# Side-chain replacements in a minibinder against a TauD/TfdA-like protein

The target was a TauD/TfdA-like domain-containing protein from leotiomyceta.

Target sequence: MTLTQTQSQEAKASAPHRNTITLNNGNGFTKPFQLLGLWDEYKQSEITPLIGNIFEDVNLSEVLRSPDCDAKLADLAVLISRRGLCVFPKQTDLSVPDQKLLCRKLGQLSTRPYASDLWIHPVNQTLLPDGTLDGEVMSPSRDPKKKLYTKEGGYATATAKNQSRADGWHTDGSFEHVPADYTLLHMKMCPGTGGDTLFASAYEAYDLLSAPMQQMLEGLQATFMPPHHSPELIEDRLWPGSRGAPENVGSDLRATHPCIRTNPVTGWKGLYAFGHHLERIEGLGNVENNMMLEFLQRLITENHQIQARVKWAQDDLVIWDNRAVYHCATYDYGGTGIRKANRVCGCGEVPYLDPRSSGRRHALGI

Starting minibinder: GYSLDDPADRELAEAVKRKLVRLFHKAYPQASAEKMERIERVLQEVIEYVFRQGRYVEFFRGFLASDSDDDLDDFIRFFYPD

In silico complex, binder last:
Amino acid sequence: MTLTQTQSQEAKASAPHRNTITLNNGNGFTKPFQLLGLWDEYKQSEITPLIGNIFEDVNLSEVLRSPDCDAKLADLAVLISRRGLCVFPKQTDLSVPDQKLLCRKLGQLSTRPYASDLWIHPVNQTLLPDGTLDGEVMSPSRDPKKKLYTKEGGYATATAKNQSRADGWHTDGSFEHVPADYTLLHMKMCPGTGGDTLFASAYEAYDLLSAPMQQMLEGLQATFMPPHHSPELIEDRLWPGSRGAPENVGSDLRATHPCIRTNPVTGWKGLYAFGHHLERIEGLGNVENNMMLEFLQRLITENHQIQARVKWAQDDLVIWDNRAVYHCATYDYGGTGIRKANRVCGCGEVPYLDPRSSGRRHALGI
Amino acid sequence: GYSLDDPADRELAEAVKRKLVRLFHKAYPQASAEKMERIERVLQEVIEYVFRQGRYVEFFRGFLASDSDDDLDDFIRFFYPD
């Protein structure tokens, strides 16, 4: 089976993109997208001064059917990429096909290349009632009646012996050659408390670095892969085709990306070399690498002003840009009600650094 | 802490390996003996790594206590999360 046939037909059949994503010395990334303020008319609040907006009264299924859908979603993509995430409570009418359409439009109307479509996780897809797999949605679920997910099972929570879960911070798909742009998570069932999601700004992480540290990291690449990856354990369950981009194939699940990347939507630099999938920063000695990974973990986890915490309710949708924020589970869930969600994620561009781009603070004059 | 020099920890690690080998045989009954030997060697390496790190041992205790058709899927999801 060819890995690109279905994805190519869907991507190529949609209207041509007006923007292409290339390195800045090429074309397509020369100007960031302008925020047009089309969402200013909706009731909203900021989660923090730095990251996150909540839209209390928006029905996204209605926006998808409106005559100005494309203009609004193009502007929403810019808003999400600038603010990191947007929360849309009470999306009771949003179907899985609508969630996929929304994710496709956010990418297509902004910077996603023609060849990129919805990301398919290598081993975690949704089993449909007819026995087939839907690779375009992942349905994470935790049932507290399973011993594996209880306190006795040791999954998900810190203990006296494993005292930190800072190891949970990540962006989606960073081990892929073409990692994620937007992720849409729709909470279908959740407990009254527990299971919050933390977010942290990649832009502010970059801006907090000293100039010499910025310069050093801008010259370096990092290798990403799933922790303890063993292709033999997954080869019989690996998705058989490409996983949302032609480059995302095979069982290696290892990619090398710039430590500092430019978000093509905002034109802002962000720290990318961080999180659960980060194996190492290339070019450093082993001791230097370990110290750098520890420093970057402290930078993100100890600077609370760059973080936000999202509490979920049933049918809430959160959309985030994986180039702008990292996210992390709170690991406080065990023993409470069922948590079940649908995740749809887009593949973006091959990560790059435009040396003429700037950090967020500099770009905004702050 | 956890150590494979400790007989109790070594027994726990061996019990986890035995369960995983059984689950892989059940999930892939057409796999060759050579493939299953490779899987068992990799499982040995992964389990030893986890025990030397001292992390995730509580996960393995919960895993041994579980008797669910989803146990192999849950193991894979633990090592290949979002």
């Amino acid at each position: 089976m060819t890995l690109t046939q279905t994805q190519s037909q869907e991507a190529k059949a949609s209207a041509p993109h007006r923007n292409t994503i290339t390195l800045n010395n090429g074309n397509g990334f020369t100007k960031p997208f302008q925020l047009l303020g089309l969402w200013d008319e909706y009731k909203q609040s900021e989660i923090t001064p730095l990251i996150g907006n909540i839209f209390e009264d928006v029905n996204l299924s209605e926006v998808l059917r409106s005559p100005d859908c494309d203009a609004k979603l193009a502007d929403l993509a810019v808003l999400i990429s600038r603010r990191g995430l947007c929360v849309f409570p009470k999306q009771t009418d949003l179907s899985v096909p609508d969630q996929k359409l929304l994710c496709r439009k956010l990418g297509q109307l902004s910077t996603r290349p023609y060849a990129s479509d919805l990301w398919i996780h290598p081993v975690n897809q949704t089993l449909l009632p007819d026995g087939t797999l839907d690779g375009e949605v992942m349905s994470p679920s935790r049932d507290p009646k399973k011993k594996l997910y209880t306190k006795e099972g040791g999954y998900a929570t810190a203990t006296a012996k494993n005292q930190s879960r800072a190891d949970g911070w990540h962006t989606d798909g960073s081990f892929e050659h073409v990692p994620a742009d937007y992720t849409l998570l729709h909470m279908k069932m959740c407990p009254g408390t527990g299971g919050d999601t933390l977010f942290a700004s990649a832009y502010e992480a970059y801006d907090l670095l000293s100039a010499p540290m910025q310069q050093m990291l801008e010259g370096l690449q990092a290798t990403f892969m799933p922790p303890h990856h063993s292709p033999e354990l997954i080869e019989d369950r690996l998705w058989p085709g490409s996983r949302g981009a032609p480059e995302n194939v095979g069982s290696d699940l290892r990619a090398t990306h710039p430590c500092i990347r430019t978000n093509p939507v905002t034109g802002w630099k962000g720290l990318y070399a961080f999180g659960h999938h980060l194996e190492r920063i290339e070019g450093l000695g082993n001791v230097e690498n370990n110290m750098m990974l520890e420093f970057l973990q402290r930078l993100i986890t100890e600077n609370h002003q760059i973080q936000a915490r999202v509490k979920w309710a049933q049918d809430d949708l959160v959309i985030w840009d994986n180039r702008a924020v990292y996210h992390c589970a709170t690991y406080d869930y065990g023993g409470t009600g069922i948590r079940k969600a649908n995740r749809v994620c887009g593949c973006g561009e091959v990560p790059y650094l435009d040396p003429r781009s700037s950090g967020r603070r500099h770009a905004l004059g702050i | 802490g956890y150590s494979l020099d400790d007989p109790a920890d070594r027994e726990l690690a061996e019990a986890v390996k035995r369960k995983l080998v059984r689950l892989f045989h059940k999930a892939y009954p057409q796999a060759s003996a050579e493939k299953m030997e490779r899987i068992e060697r990799v499982l040995q390496e992964v389990i030893e790594y986890v025990f030397r790190q001292g992390r995730y041992v509580e996960f393995f205790r919960g895993f041994l206590a579980s008797d669910s058709d989803d146990d192999l899927d849950d193991f894979i999801r633990f090592f290949y999360p979002d």

All structures and binding changes described here were predicted by computation, not observed in experiments.

## Tyrosine 49 to glutamine, leucine 72 to glutamine

In the starting binder, Tyr49 rested against the target's His228, while Leu72 only grazed its Arg237. The variant with glutamine at both positions was predicted to bind worse, so the starting design remained the current lead.

Gln49 hydrogen-bonded to His228, but the binder's Ile76 lost contact with target Ile234, and its Tyr80 lost a hydrogen bond to the backbone of target Ser230. These indirect losses may explain the decline, which could not be assigned to either replacement alone.

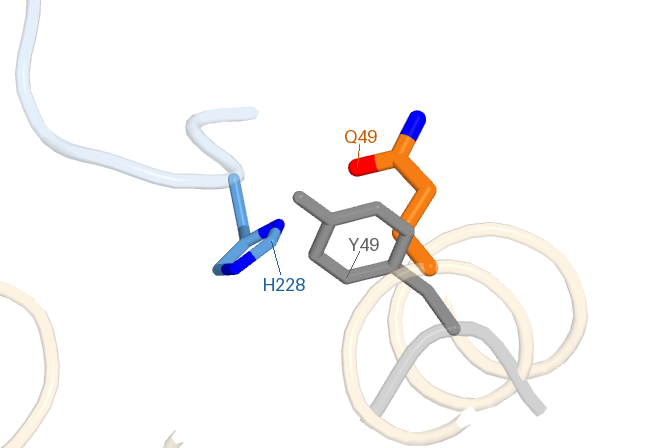
Tyrosine 49 to glutamine beside His228, with the old side chain gray, the new one orange and target residues blue. Dashes in these pictures mark polar contacts in a single prediction; the text goes by what most predictions agree on, which may be fewer bonds.

## Phenylalanine 79 to methionine

Phe79, in the binder's fourth helix, also lay against target His228. The methionine variant performed better than the current lead in the predictions and took its place.

Met79 kept the His228 contact, and the binder's Asp82 gained a backbone hydrogen bond to target Arg343. A flexible hydrophobic side chain may have let the nearby chain end settle more easily than a rigid ring did.

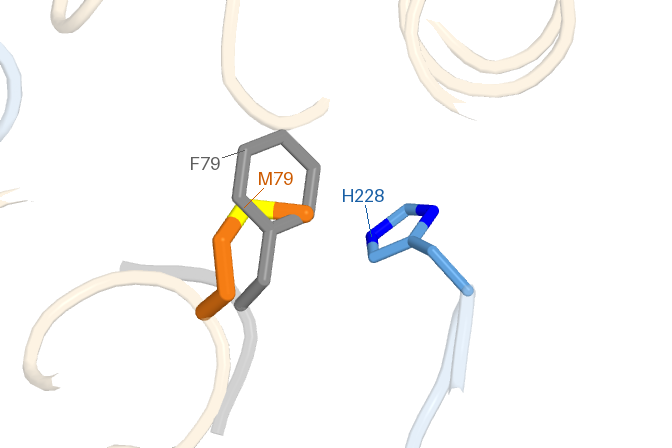
Phenylalanine 79 to methionine, next to target His228.

## Tyrosine 2 to leucine, tyrosine 28 to arginine

Both tyrosines sat in binder loops, Tyr2 against target Lys161 and Tyr28 against target Asp236. With leucine and arginine in their respective places, predicted affinity was retained, and the lead was unchanged.

Leu2 made no lasting contact. Arg28 formed salt bridges with the target's Glu235 and Asp236 and hydrogen bonds to its backbone at Glu232 and Leu233, while the binder's Lys35 lost its bridge to Asp236. Gains and losses may have cancelled.

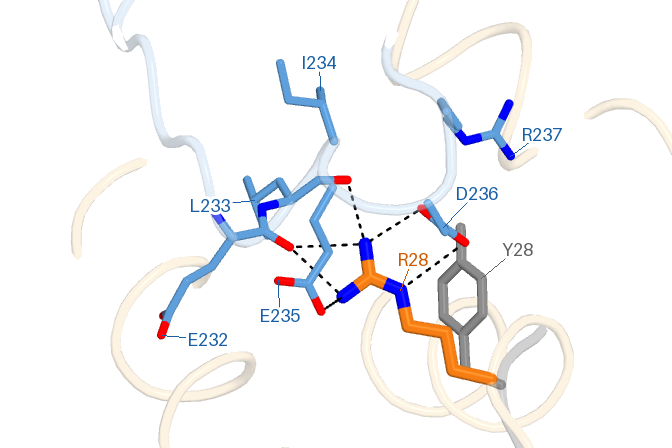
Tyrosine 28 to arginine, with the target stretch from Glu232 to Arg237.

## Valine 42 to alanine, tyrosine 49 to arginine

Along the binder's second helix, Val42 touched the target's Glu232 and Leu233, and Tyr49 its His228. Carrying Ala42 and Arg49, the binder formed a stronger modelled interaction than the current lead, and both replacements were kept.

Ala42 retained valine's partners, and Arg49 hydrogen-bonded to the backbone of target His229. The binder's Phe78 now reached His228, and its Met79 reached target Ser230 and Leu233. The smaller alanine may have allowed closer seating, or arginine may have supplied a useful anchor; neither was tested alone.

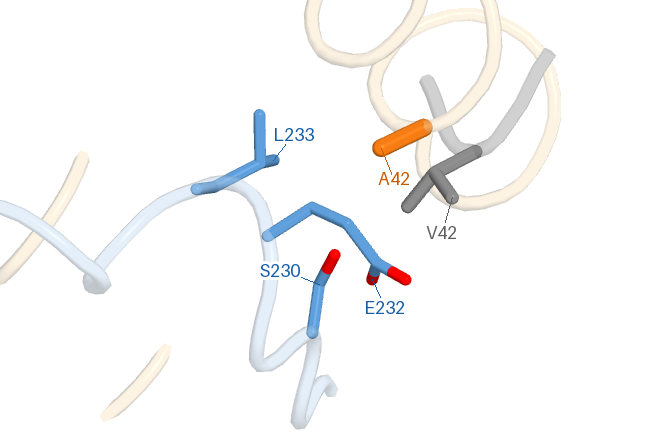
Valine 42 to alanine, near target Ser230, Glu232 and Leu233.

## Leucine 43 to lysine

Leu43, in the same binder helix, lay against target Leu233. Lysine was introduced here, and computed affinity worsened sharply. The replacement was dropped.

Lys43 still touched Leu233, while the binder's Tyr56 lost a hydrogen bond to target Asp167. The main cost was probably that of placing a charge against a hydrophobic partner, where it would shed water without finding a countercharge.

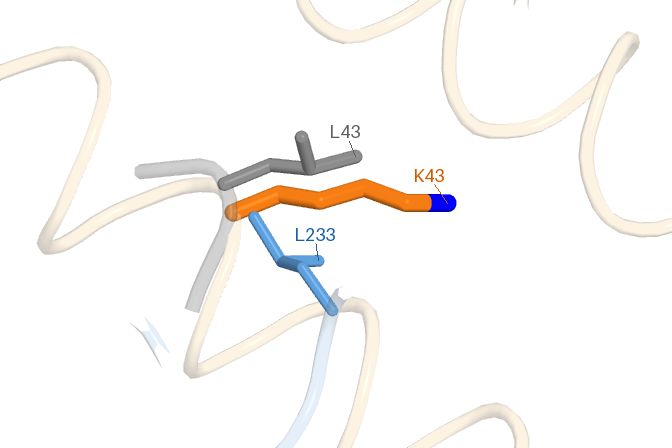
Leucine 43 to lysine, against target Leu233.

## Aspartate 70 to tyrosine, tyrosine 80 to serine

The binder's Asp70 formed a salt bridge with target Lys146. Its Tyr80 nestled among target Val123, Pro226, His229, Ile234 and Leu253, with hydrogen bonds to Asn124, His229 and Ser230. The variant with Tyr70 and Ser80 was predicted to bind worse and was set aside.

Both new residues merely brushed the target, and the binder's Asp74 also lost its bridge to Lys146. Serine is too small to fill a tyrosine's pocket, a plausible cause, although the lost charge pairs may have mattered too.

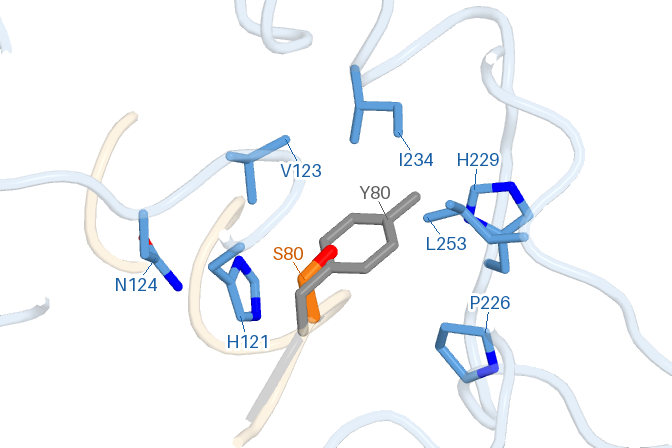
Tyrosine 80 to serine, among target residues including Val123, Pro226, His229, Ile234 and Leu253.

## Aspartate 74 to glutamate, arginine 77 to valine

In the binder's fourth helix, Asp74 paired with target Lys146 and touched Leu148, whereas Arg77 only skimmed target Asn124 and Tyr155. The variant with Glu74 and Val77 performed on par with the current lead in the predictions and was not adopted.

Glu74 gave up the salt bridge but kept the Leu148 contact and hydrogen-bonded to target Tyr149, perhaps an even trade. Val77 stayed peripheral.

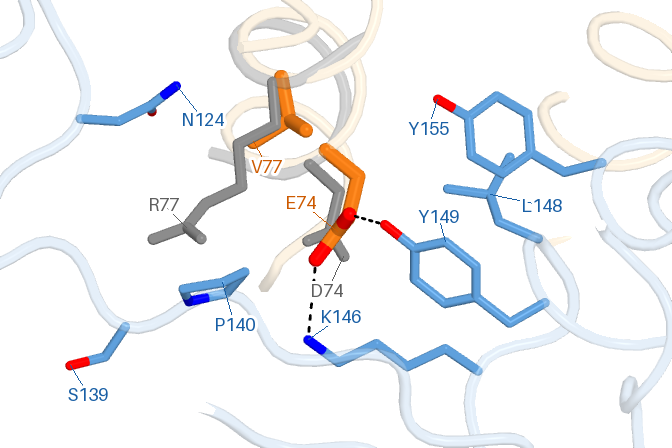
Aspartate 74 to glutamate and arginine 77 to valine, near target Asn124, Lys146, Leu148, Tyr149 and Tyr155.

## Lysine 35 to asparagine, glutamine 53 to methionine

In the binder's second helix, Lys35 formed a salt bridge with target Asp236, and Gln53 scarcely reached target His228. With Asn35 and Met53, predicted affinity diminished, so the current lead stood.

Met53 settled against His228, but Asn35 had no stable partner, and the binder's Tyr80 lost its backbone hydrogen bond to target Asn124. The added packing apparently did not repay the lost polar contacts.

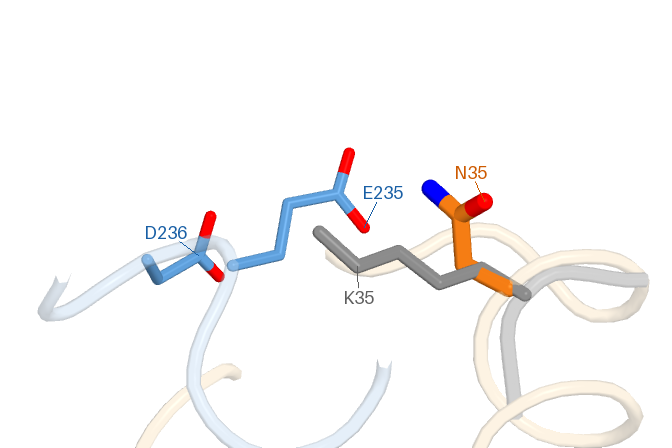
Lysine 35 to asparagine, with target Glu235 and Asp236.

## Tyrosine 28 to asparagine

The binder's Tyr28 leaned on target Asp236. Carrying asparagine there, the binder formed a modelled interaction that matched that of the current lead, which stayed in place.

Asn28 hydrogen-bonded to Asp236, while some contacts elsewhere lapsed, including that between binder Arg49 and target His229. Together with the earlier arginine variant, this suggested that position 28 did not need an aromatic ring.

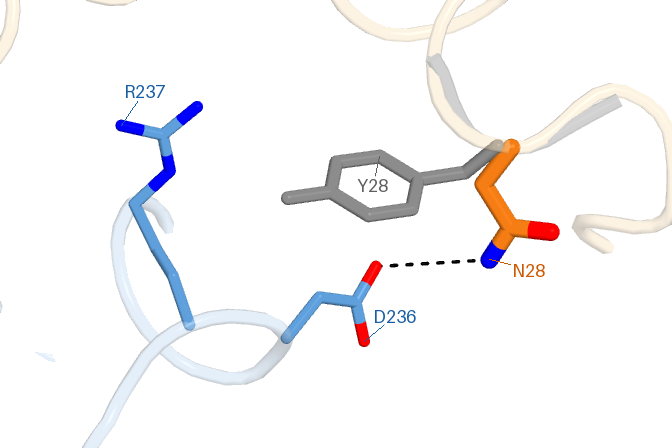
Tyrosine 28 to asparagine, beside target Asp236 and Arg237.

## Arginine 38 to lysine, arginine 77 to methionine

The binder's Arg38 formed a salt bridge with target Glu235, while its Arg77 lay at the fringe, near target Asn124 and Tyr155. Lys38 and Met77 were introduced, and computed affinity was maintained. Neither was carried forward.

Lys38 held no persistent contact, and Met77 only grazed Asn124. The Glu235 bridge thus seemed dispensable, as ion pairs often are when water competes for them.

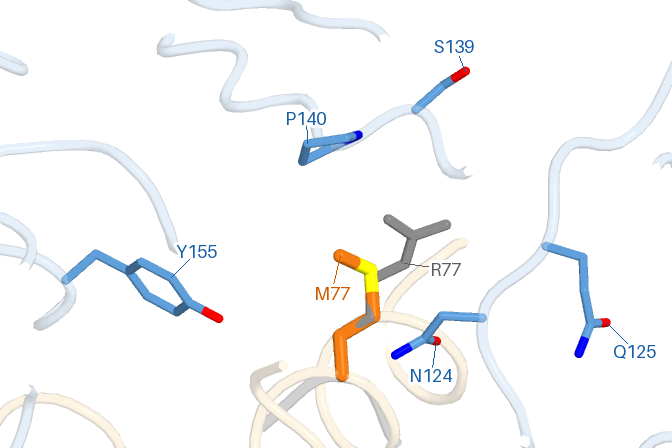
Arginine 77 to methionine, with target residues including Asn124 and Tyr155.

## Arginine 55 to tyrosine, aspartate 82 to leucine

The binder's loop residue Arg55 touched target Asn162 and made a backbone hydrogen bond to it. Its terminal Asp82 met target His170 and paired with Arg343, but lay near the like-charged Asp172. The variant with Tyr55 and Leu82 was predicted to bind about as well, leaving the lead unchanged.

Tyr55 spread over target Ala158, Lys161 and Asn162 and hydrogen-bonded to Asp167. Leu82 rested on target Met138, Pro140 and Arg343. New packing and relief of repulsion may have offset the loss of the salt bridge and of the contacts that binder Val50 and Tyr56 had made with target His228.

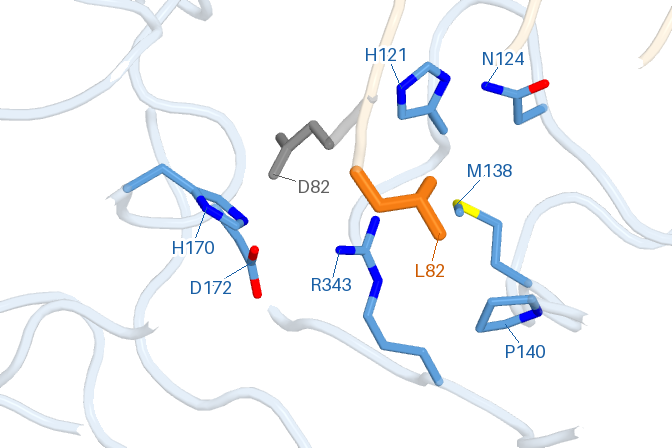
Aspartate 82 to leucine, near target Met138, Pro140, His170, Asp172 and Arg343.

## Glutamate 58 to aspartate, methionine 79 to aspartate

Glu58, in the binder's third helix, touched target Thr159, and Met79 lay across the target's His228, Ser230 and Leu233. The double aspartate variant performed worse than the current lead in the predictions and was discarded.

The binder shifted on the target. Asp58 hydrogen-bonded to the Thr159 backbone, and Asp79 left methionine's partners for a hydrogen bond to target His121. A short, charged residue probably could not replace methionine's packing, though the two replacements were not separated.

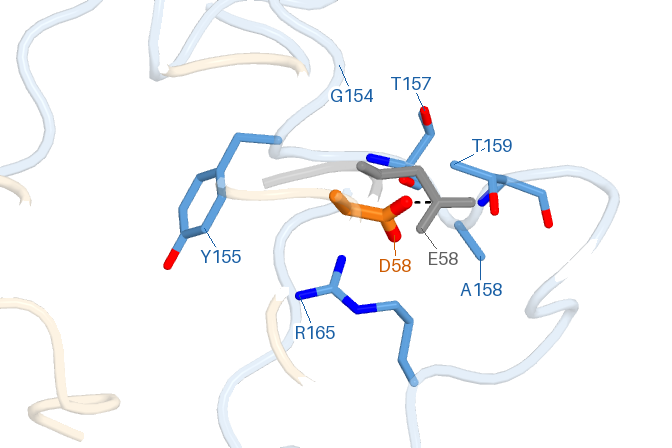
Glutamate 58 to aspartate, near target Thr157, Ala158 and Thr159, with the earlier binder superimposed on the new pose.

## Valine 16 to alanine, tyrosine 56 to aspartate

Val16, in the binder's first helix, had no regular contact with the target. Its loop residue Tyr56 hydrogen-bonded to target Asp167 and rested on His228. With Ala16 and Asp56, predicted affinity improved over the current lead, and both were kept.

Asp56 formed a salt bridge with target Arg165 and a hydrogen bond to His228, which plausibly outweighed its closeness to the negative Asp167. Ala16 remained off the interface, but an effect through the binder's fold could not be excluded.

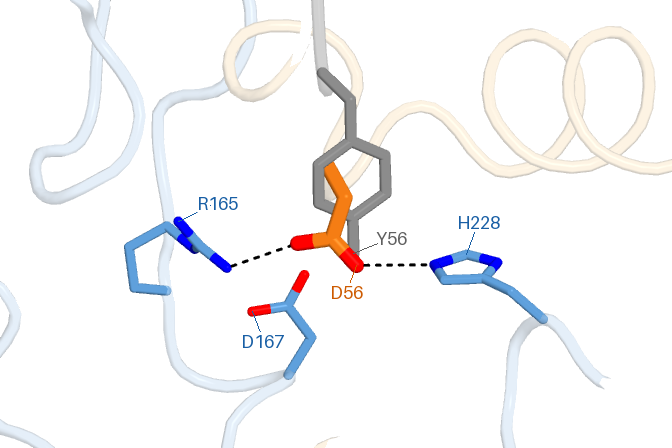
Tyrosine 56 to aspartate, with target Arg165, Asp167 and His228.

## The resulting design and the target's preferences

The best design combined phenylalanine 79 to methionine, valine 42 to alanine, tyrosine 49 to arginine, valine 16 to alanine and tyrosine 56 to aspartate. It was predicted to bind far better than the start, with a confidently modelled interface.

Final sequence: GYSLDDPADRELAEAAKRKLVRLFHKAYPQASAEKMERIERALQEVIERVFRQGRDVEFFRGFLASDSDDDLDDFIRFMYPD

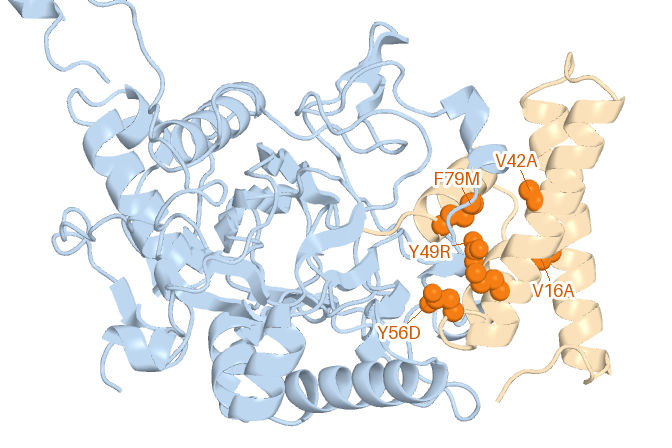
The final complex, with the target pale blue, the binder pale orange and side chains that differ from the start as orange spheres.

The predictions favored a largely hydrophobic center, with binder Ala42, Leu43 and a flexible Met79 around target Leu233, and a large aromatic at binder position 80 in the pocket lined by target Val123, Pro226 and Ile234. Around it they favored complementary charges: binder Lys35, Asp56 and Asp70 facing target Asp236, Arg165 and Lys146, respectively. Arginine suited binder position 49, though only the preferences at 43 and 79 rested on single replacements.

Binder positions 2, 28, 38, 55, 74, 77 and 82 tolerated the replacements tried. The changes to avoid were a charge facing target Leu233, above all lysine at binder position 43, and, less certainly, a small residue at 80 or the loss of charge at 35 or 70.